Researcher: A tryptophan flanked by acidic residues marks this site on slow-type myosin binding protein C, and the binder is an antibody Fv.

Target: GSSGSSGTSPPTLLTVDSVTDTTVTMRWRPPDHIGAAGLDGYVLEYCFEGTEDWIVANKDLIDKTKFTITGLPTDAKIFVRVKAVNAAGASEPKYYSQPILVKESGPSSG

Starting design: VH: QVQLQQPGAELVKPGASVKLSCKASGYYSIPGAINWVKQRPGQGLEWIGNIFMYVMNPHYNEKFKNKATLTVDTSSSTAYMQLSSLTSDDSAVYYCANGPGYPTYWGQGTLVTVSA VL: DIVMTQAAPSVPVTPGESVSISCRSSKSTLNFRGHNRLYWFLQRPGQSPQLLIYRASNRASGVPDRFSGSGSGTAFTLRISRVEAEDVGVYYCLQYDDNLKTFGAGTKLELK

Structure prediction before any mutation:
């Protein structure tokens, strides 16, 4: 495959959908441009604040534009990114560059 | 600070396997992955791969993915690297190193000698 | 594949001189937060590698201020002011890209 481009642009509009004490659910939109190799799915990765190594959250390619990262330590802060994947490889990532605190914000929690 | 303890030497026969250990001591935090690095006598450093302690999520240099298997035991704070189908080309010092995405703390290395 | 190039395999130096060691990456080392994921290590004879510089320009704890790193993107320099006998060894650069790490081939600093 071609270095630096899969022919498909990064996913778009990566946002936080919800957070619990041990999970983070992310939502995004598809790439603006899908190349000739098409779009097979997505890989979602996270990185603990203070580190630079990314952890793959999904076992199989994600076929939707939403995914829940599970098993996270409560009170951890993470960064998240998502890549579009096809036969030519992975796109450049779309980053959610602000840290996400793994802690549920309940309306009655004190 | 973290200290990484490795055995000094392993003598093994061609075709066998060896499992190298890297034990963290002192205090433990979640600074990142444990990296493994190979150095043949008189040669440079080669990154083999790394592994996170909490998710069993190894990453490998393509050159080593059929040679090395990385695992961890979180209860003993020990990372392991198994080298399979050993040949004389596998004779080297193998280092483990830990840090927040870059190897700050290094073990003393294990000298693996593959000899008939 | 990322290729890390240290063009000089060895550099002879007289004590008290200053020296620069170069490292080039085939791909930019900048991460999404603007940090260069480029690191310098010294391996003295018979010892484990020691971190000298992290994120291109930051000295690790205990490293004398005569060591400095500079550069950004794909081209980096380690400068050693007033070289001392204890600086003898092999200097390696390392880059991290998408969890894959690549060392340069090393530059040996030798006293004359």
């Amino acid at each position: 495959g071609s270095s630096g481009s899969s022919g498909t642009s990064p996913p778009t509009l990566l946002t936080v959908d919800s957070v619990t004490d041990t999970t983070v659910t992310m939502r995004w939109r598809p790439p603006d441009h899908i190349g000739a190799a098409g779009l097979d799915g997505y890989v979602l990765e996270y990185c603990f604040e203070g580190t630079e190594d990314w952890i793959v959250a999904n076992k199989d390619l994600i076929d939707k534009t939403k995914f829940t990262i599970t098993g996270l330590p409560t009170d951890a802060k993470i960064f998240v990114r998502v890549k579009a994947v096809n036969a030519a490889g992975a796109s450049e990532p779309k980053y959610y560059s602000q840290p996400i605190l793994v802690k549920e914000s309940g309306p009655s929690s004190g | 600070q973290v200290q990484l303890q490795q055995p000094g030497a392993e003598l093994v026969k061609p075709g066998a396997s060896v499992k190298l250990s890297c034990k963290a001591s002192g205090y433990y935090s979640i600074p990142g992955a444990i990296n493994w690095v190979k150095q043949r006598p008189g040669q440079g450093l080669e990154w083999i791969g790394n592994i996170f302690m909490y998710v069993m999520n190894p990453h490998y240099n393509e050159k080593f993915k059929n040679k090395a298997t990385l695992t961890v035991d979180t209860s003993s704070s020990t990372a392991y690297m198994q080298l399979s189908s050993l040949t004389s080309d596998d004779s080297a010092v193998y280092y483990c190193a830990n840090g927040p995405g870059y190897p700050t703390y290094w073990g003393q290395g294990t000298l693996v000698t593959v000899s008939a | 594949d990322i290729v890390m190039t240290q063009a000089a395999p060895s550099v002879p130096v007289t004590p008290g001189e200053s020296v620069s060691i170069s490292c080039r990456s085939s791909k930019s080392t900048l991460n999404f937060r603007g940090h260069n994921r480029l690191y310098w290590f010294l391996q003295r004879p018979g010892q484990s590698p020691q971190l000298l510089i992290y994120r291109a320009s930051n000295r690790a704890s205990g490293v004398p201020d005569r060591f400095s790193g500079s550069g950004s993107g794909t081209a980096f320099t380690l400068r050693i002011s007033r070289v001392e006998a204890e600086d003898v060894g092999v200097y390696y650069c390392l880059q991290y890209d998408d969890n894959l790490k690549t060392f340069g081939a090393g530059t040996k600093l030798e006293l004359k």

Modeller: Every structure and outcome here is a computed prediction, untested by experiment. Numbering is sequential along each chain; binder residues carry VH or VL, and unlabelled ones are the target's. The starting design is the incumbent until a mutant replaces it.

Researcher: How does VH P100D+G101L with VL R33F+Y96F fare?

Modeller: It scores far below the incumbent. VH Pro100 originally rests on Thr51 and VL Arg33 on Phe79, while VH Gly101 and VL Tyr96 graze Asp53. The mutant has no reliable pose, though a new carboxylate beside this acidic loop is a plausible liability.

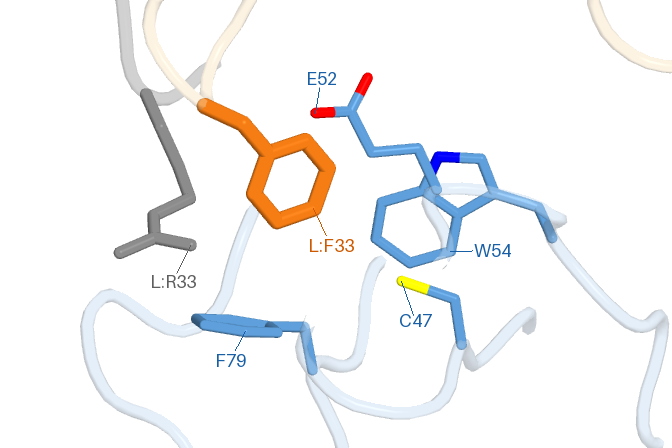
VL R33F beside Glu52, Trp54 and Phe79, with the old side chain gray, the new one orange and target residues blue. Dashes in these pictures mark polar contacts in a single prediction; the text follows the consensus of the predictions, so the two can differ.

Researcher: What about VL Y96M+D98T, in CDR-L3?

Modeller: That falls far below the incumbent, with no dependable placement. VL Tyr96 only brushes Asp53, but VL Asp98 forms salt bridges with Arg81 and Lys83, which neutral threonine cannot replace.

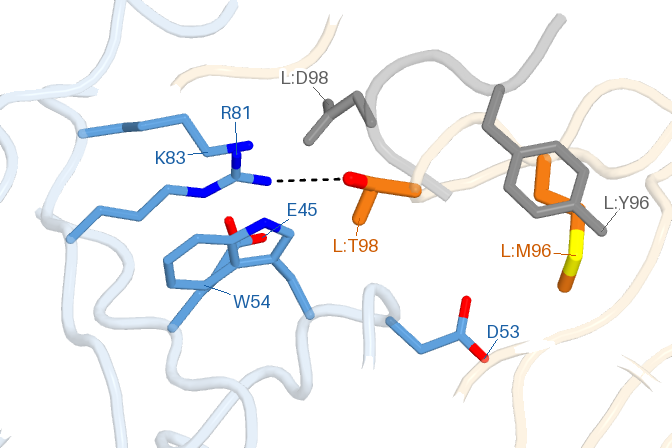
VL Y96M+D98T near Glu45, Asp53, Arg81 and Lys83.

Researcher: And VH P31F+F52Y?

Modeller: Again the score is far below the incumbent's. VH Pro31 skims Thr51, and VH Phe52 lies against Asp53 and Ile55. The larger ring or added hydroxyl might crowd the interface, but an uncertain pose leaves that unresolved.

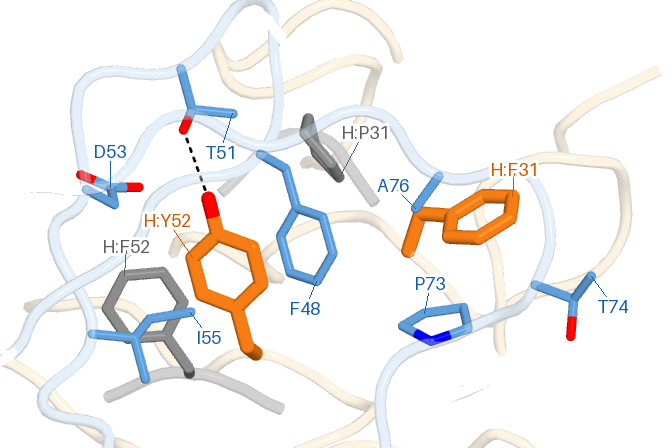
VH P31F+F52Y around Phe48, Thr51, Asp53 and Ile55.

Researcher: Suppose we take VH F52D with VL N31L.

Modeller: The pair lands far below the incumbent and finds no convincing pose. Aspartate would replace the ring covering Ile55 and bring negative charge beside Asp53, probably a poor match. Leucine also removes a polar group at the edge of Glu52.

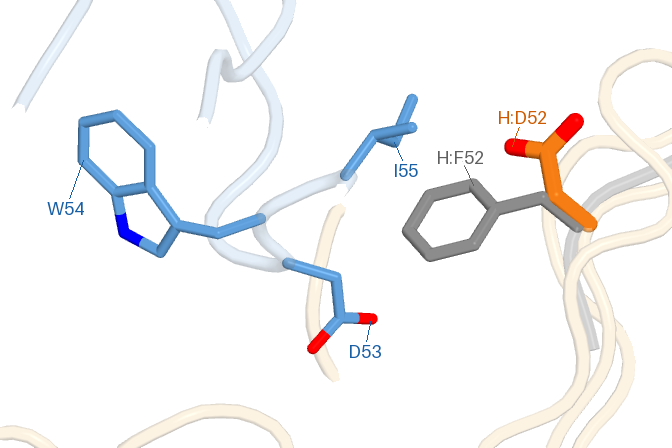
VH F52D, laid onto the incumbent's pose, by Asp53, Trp54 and Ile55.

Researcher: Where does VH P31T with VL D98S come out?

Modeller: Far below the incumbent, without a trustworthy pose. VH Pro31 has little contact to lose, whereas serine gives up the charge that pairs VL Asp98 with Arg81 and Lys83. That pairing probably matters despite nearby Glu45, though neither edit is isolated.

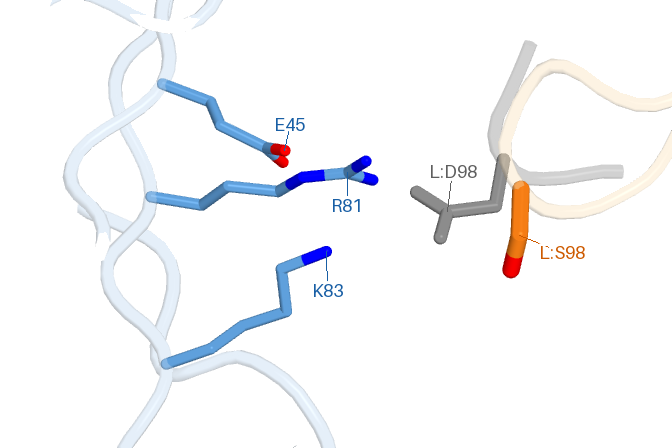
VL D98S facing Glu45, Arg81 and Lys83.

Researcher: What happens with VH Y54F and VL Y96N?

Modeller: This mutant scores far above the incumbent and replaces it. VH Tyr54 has no stable contact, but phenylalanine, lacking the hydroxyl, settles against Phe48 and Ile55. Where VL Tyr96 grazes Asp53, asparagine hydrogen-bonds to it and to the Glu52 backbone. VH Asn57 also gains contact with Ile55. Both edits look chemically suitable, and their effects cannot be separated.

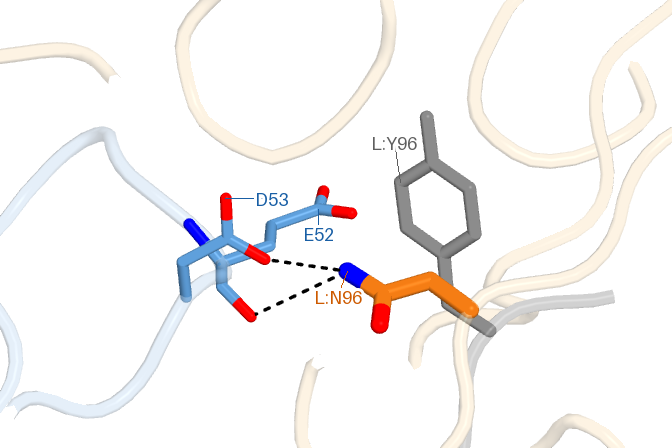
VL Y96N next to Glu52 and Asp53.

Researcher: Now VH P100Y+G101K, in CDR-H3?

Modeller: It drops far below the new incumbent. VH Pro100 rests on Thr51 and makes a backbone hydrogen bond with Glu52; the tyrosine here merely brushes Glu49 and Thr51. Lysine reaches Gly50 without forming a salt bridge, and VH Tyr102 leaves Glu52. Replacing glycine may distort the loop.

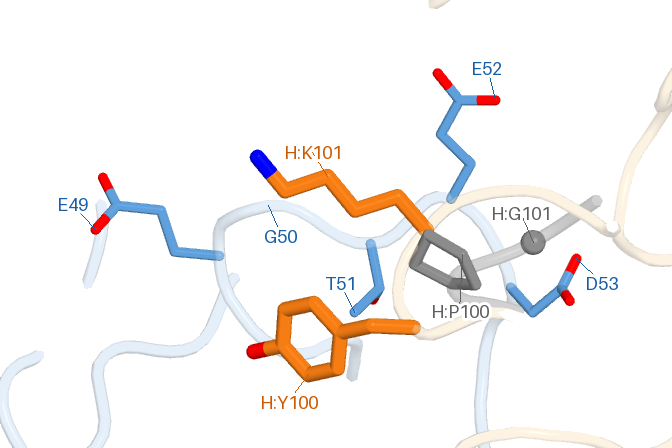
VH P100Y+G101K along the target loop from Glu49 to Asp53.

Researcher: How about VH F52I+N57Y, in CDR-H2?

Modeller: It scores about level with the incumbent, which stays. Isoleucine preserves the packing on Asp53 and Ile55. Tyrosine keeps the asparagine's Ile55 contact and hydrogen bond to the Val56 backbone, and adds packing on Val56. VH Phe54 trades Phe48 and Ile55 for Pro73, so gains and losses may cancel.

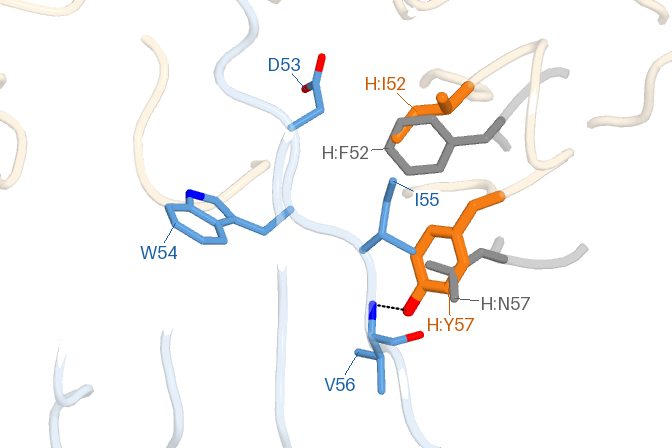
VH F52I+N57Y beside Asp53, Ile55 and Val56.

Researcher: Take VH P100R+Y102V with VL Y39M+R55S.

Modeller: Those score below the incumbent. Glu52 loses packing from VH Tyr102, a hydrogen bond from VL Tyr39 and its salt bridge with VL Arg55. The new arginine bonds to the Glu49 backbone instead of holding Thr51 and Glu52. VL Asn31 and VL Arg37 engage Glu52, apparently without compensating.

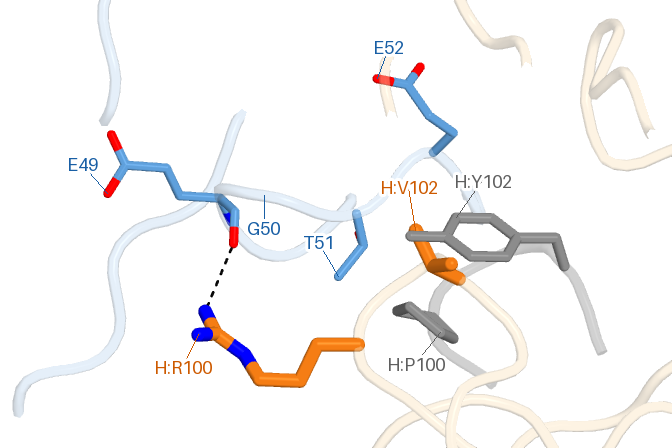
VH P100R+Y102V near Glu49, Thr51 and Glu52.

Researcher: And VL R37E+R55N?

Modeller: The result is below the incumbent. VL Arg55's salt bridge with Glu52 dwindles to a glancing touch, and the new glutamate presses a like charge against Glu52. VL Arg33 forms a substitute bridge, but hydrogen bonds from VL Tyr39 and VL Asn96 disappear. Removing positive charge likely hurts here.

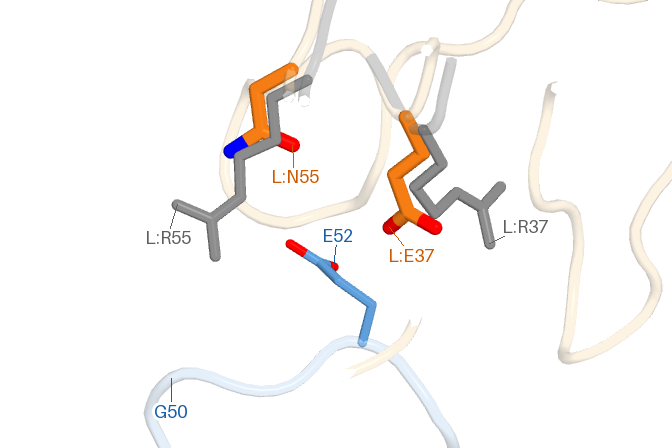
VL R37E+R55N around Gly50 and Glu52.

Researcher: What does VH H59F with VL R33K+R37K+Y39P do?

Modeller: It scores below the incumbent. The lysines lie against Phe79 and Glu52 respectively, but proline cannot supply VL Tyr39's hydrogen bond to Glu52, and phenylalanine loses VH His59's faint contact with Trp54 and Val56. CDR-H3 also slips off Glu52, which may contribute.

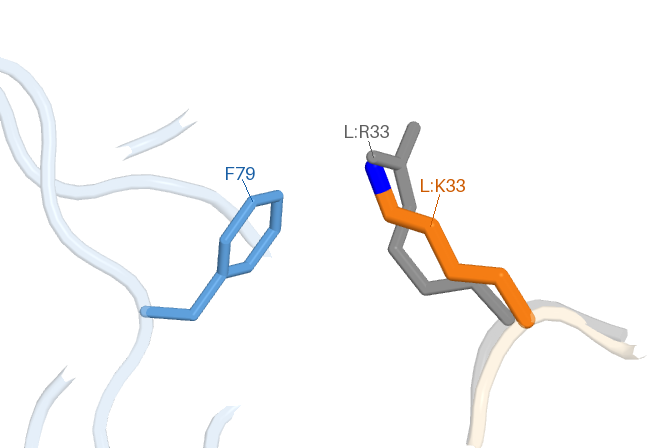
VL R33K beside Phe79.

Researcher: How is VH F54Y+P100D?

Modeller: Far below the incumbent. With its hydroxyl restored, VH position 54 loses Phe48 and Ile55. Aspartate only skims Gly50, Thr51 and Glu52, giving up the proline's packing and backbone bond. Either edit could be responsible.

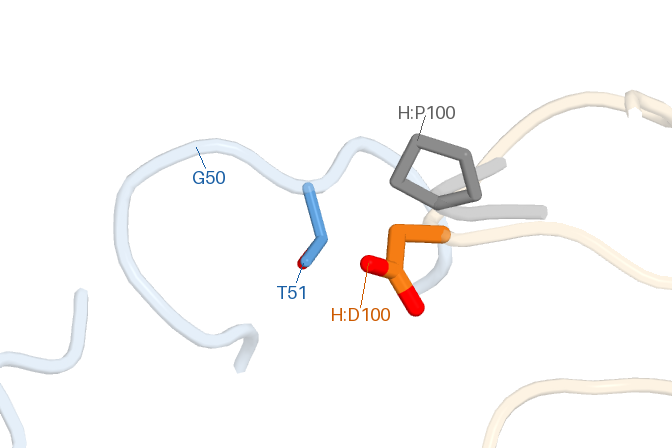
VH P100D by Gly50 and Thr51.

Researcher: And VH N57H+P100D?

Modeller: This too scores far below the incumbent. Histidine loses the Ile55 packing and the bond to Val56. Aspartate still meets Thr51, but the Glu52 backbone bond goes, as does VL Asp98's bridge to Lys83. The repeated result suggests aspartate is unwelcome beside the acidic loop.

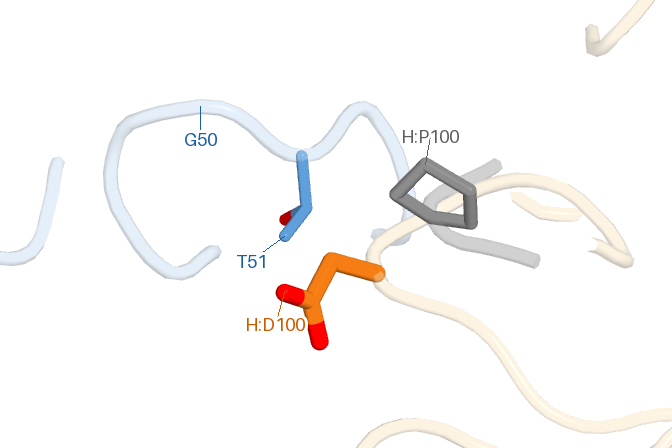
VH P100D near Gly50 and Thr51.

Researcher: What about VH P31L+F52I+N57Y with VL S57T?

Modeller: It scores above the incumbent and takes over. Leucine keeps the Phe48 contact that VH Pro31 has by now, isoleucine holds Asp53 and Ile55, and tyrosine covers Ile55 and Val56. VH Val55 joins in on Ile55, VH Phe54 shifts to Pro73, and VH His59 bonds to the Trp54 backbone. Since VH F52I+N57Y alone is level, the other edits seem to tip the balance. Leucine is the likelier contributor, because VL position 57 makes no lasting contact either way.

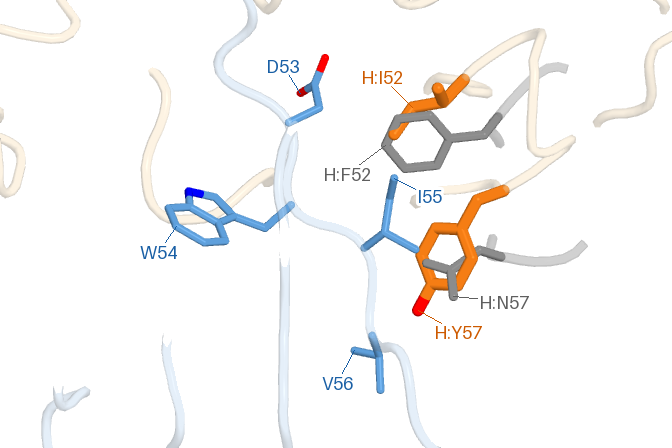
VH F52I+N57Y against Asp53, Ile55 and Val56.

Researcher: Then VH P100Y with VL K101R?

Modeller: The mutant comes out above the incumbent and succeeds it. Tyrosine exchanges the proline's Glu52 backbone bond for one to the Glu49 backbone, and spreads across Glu49, Gly50 and Thr51. Arginine retains the lysine's salt bridge with Asp53. Glu52 loses VH Tyr102, VL Tyr39 and VL Arg55 but gains a bond from VL Asn31. Unlike the earlier VH P100Y mutant, this one keeps VH Gly101, which may let the ring settle, though other positions differ too.

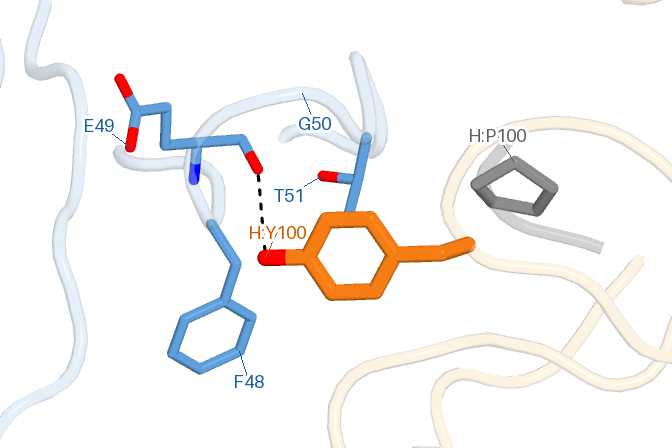
VH P100Y alongside Glu49, Gly50 and Thr51.

Researcher: How does VH H59D with VL N31K compare?

Modeller: It sits far below the incumbent, with no credible pose. VH His59 lies against Asp53 and bonds to the Trp54 backbone, so aspartate could bring repulsion. Lysine suits Glu52 in charge but may be too long to replace VL Asn31's hydrogen bond.

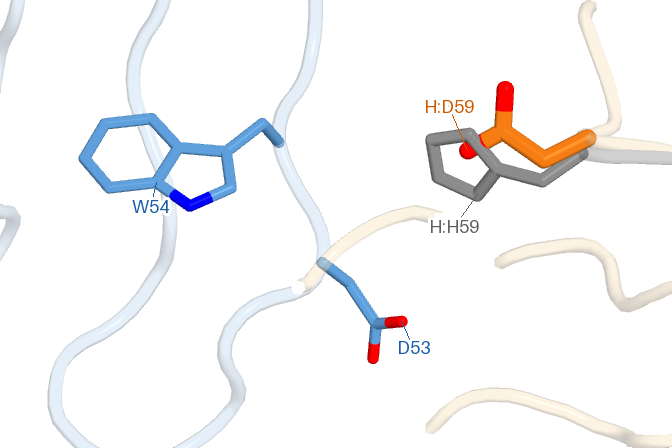
VH H59D, overlaid on the incumbent's pose, near Asp53 and Trp54.

Researcher: And VH G101E with VL F32M+R55Q+R101K?

Modeller: The score is far below the incumbent's, and the placement is unreliable. Methionine removes the ring nestled among Trp54, Phe79 and Tyr95, while glutamate adds charge near Asp53. VL Arg55's bond to the Gly50 backbone is also at risk. Lysine bridges Asp53 in earlier designs, so it seems less suspect.

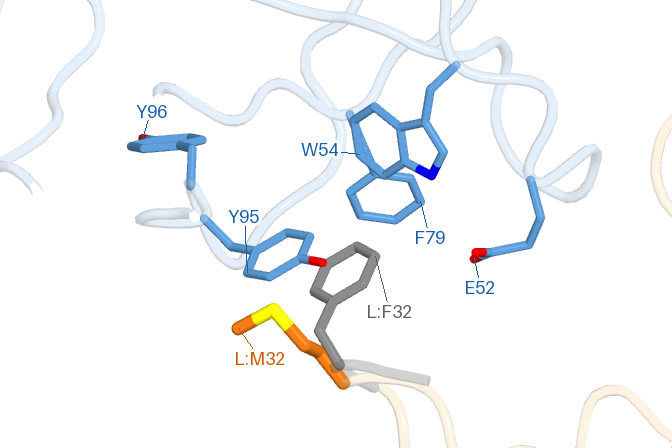
VL F32M, superposed on the incumbent's pose, among Trp54, Phe79 and Tyr95.

Researcher: Which design is best overall?

Modeller: The one carrying VH P31L+F52I+Y54F+N57Y+P100Y and VL S57T+Y96N+K101R. It scores far above the start, with a confidently predicted interface.

Final design: VH: QVQLQQPGAELVKPGASVKLSCKASGYYSILGAINWVKQRPGQGLEWIGNIIMFVMYPHYNEKFKNKATLTVDTSSSTAYMQLSSLTSDDSAVYYCANGYGYPTYWGQGTLVTVSA VL: DIVMTQAAPSVPVTPGESVSISCRSSKSTLNFRGHNRLYWFLQRPGQSPQLLIYRATNRASGVPDRFSGSGSGTAFTLRISRVEAEDVGVYYCLQNDDNLRTFGAGTKLELK

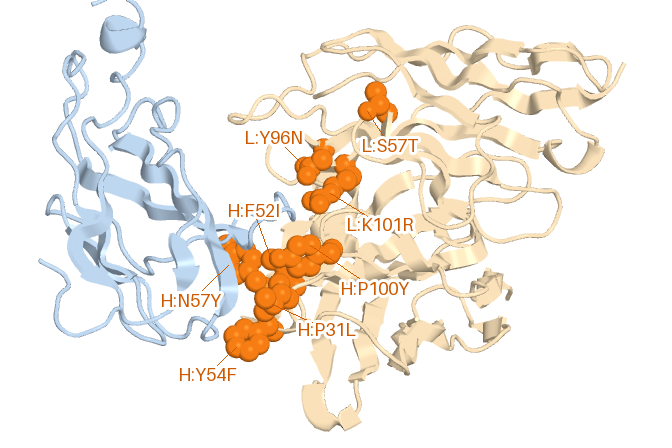
The whole final complex, with the target pale blue, the binder pale orange and side chains differing from the start as orange spheres.

Researcher: So what does this target want?

Modeller: The predictions favor hydrogen-bonding and positive groups around Glu52 and Asp53: VL Asn31, VL Asn96, VL Arg37 and VL Arg101, with VH Asn50 and VH His59. They favor nonpolar surface from VH Leu31, VH Ile52, VH Phe54, VH Val55 and VH Tyr57 over Phe48, Ile55 and Pro73. VH Tyr100 covers Glu49 through Thr51, with glycine kept next to it. VL Phe32 supplies a ring for the aromatic cluster around Trp54, and VL Asp98 a carboxylate for Arg81.

They disfavor new acidic side chains facing the acidic loop, replacing VH Gly101, and stripping out VL Asp98 or VL Arg55. Because every mutant combines edits, these preferences remain inferences.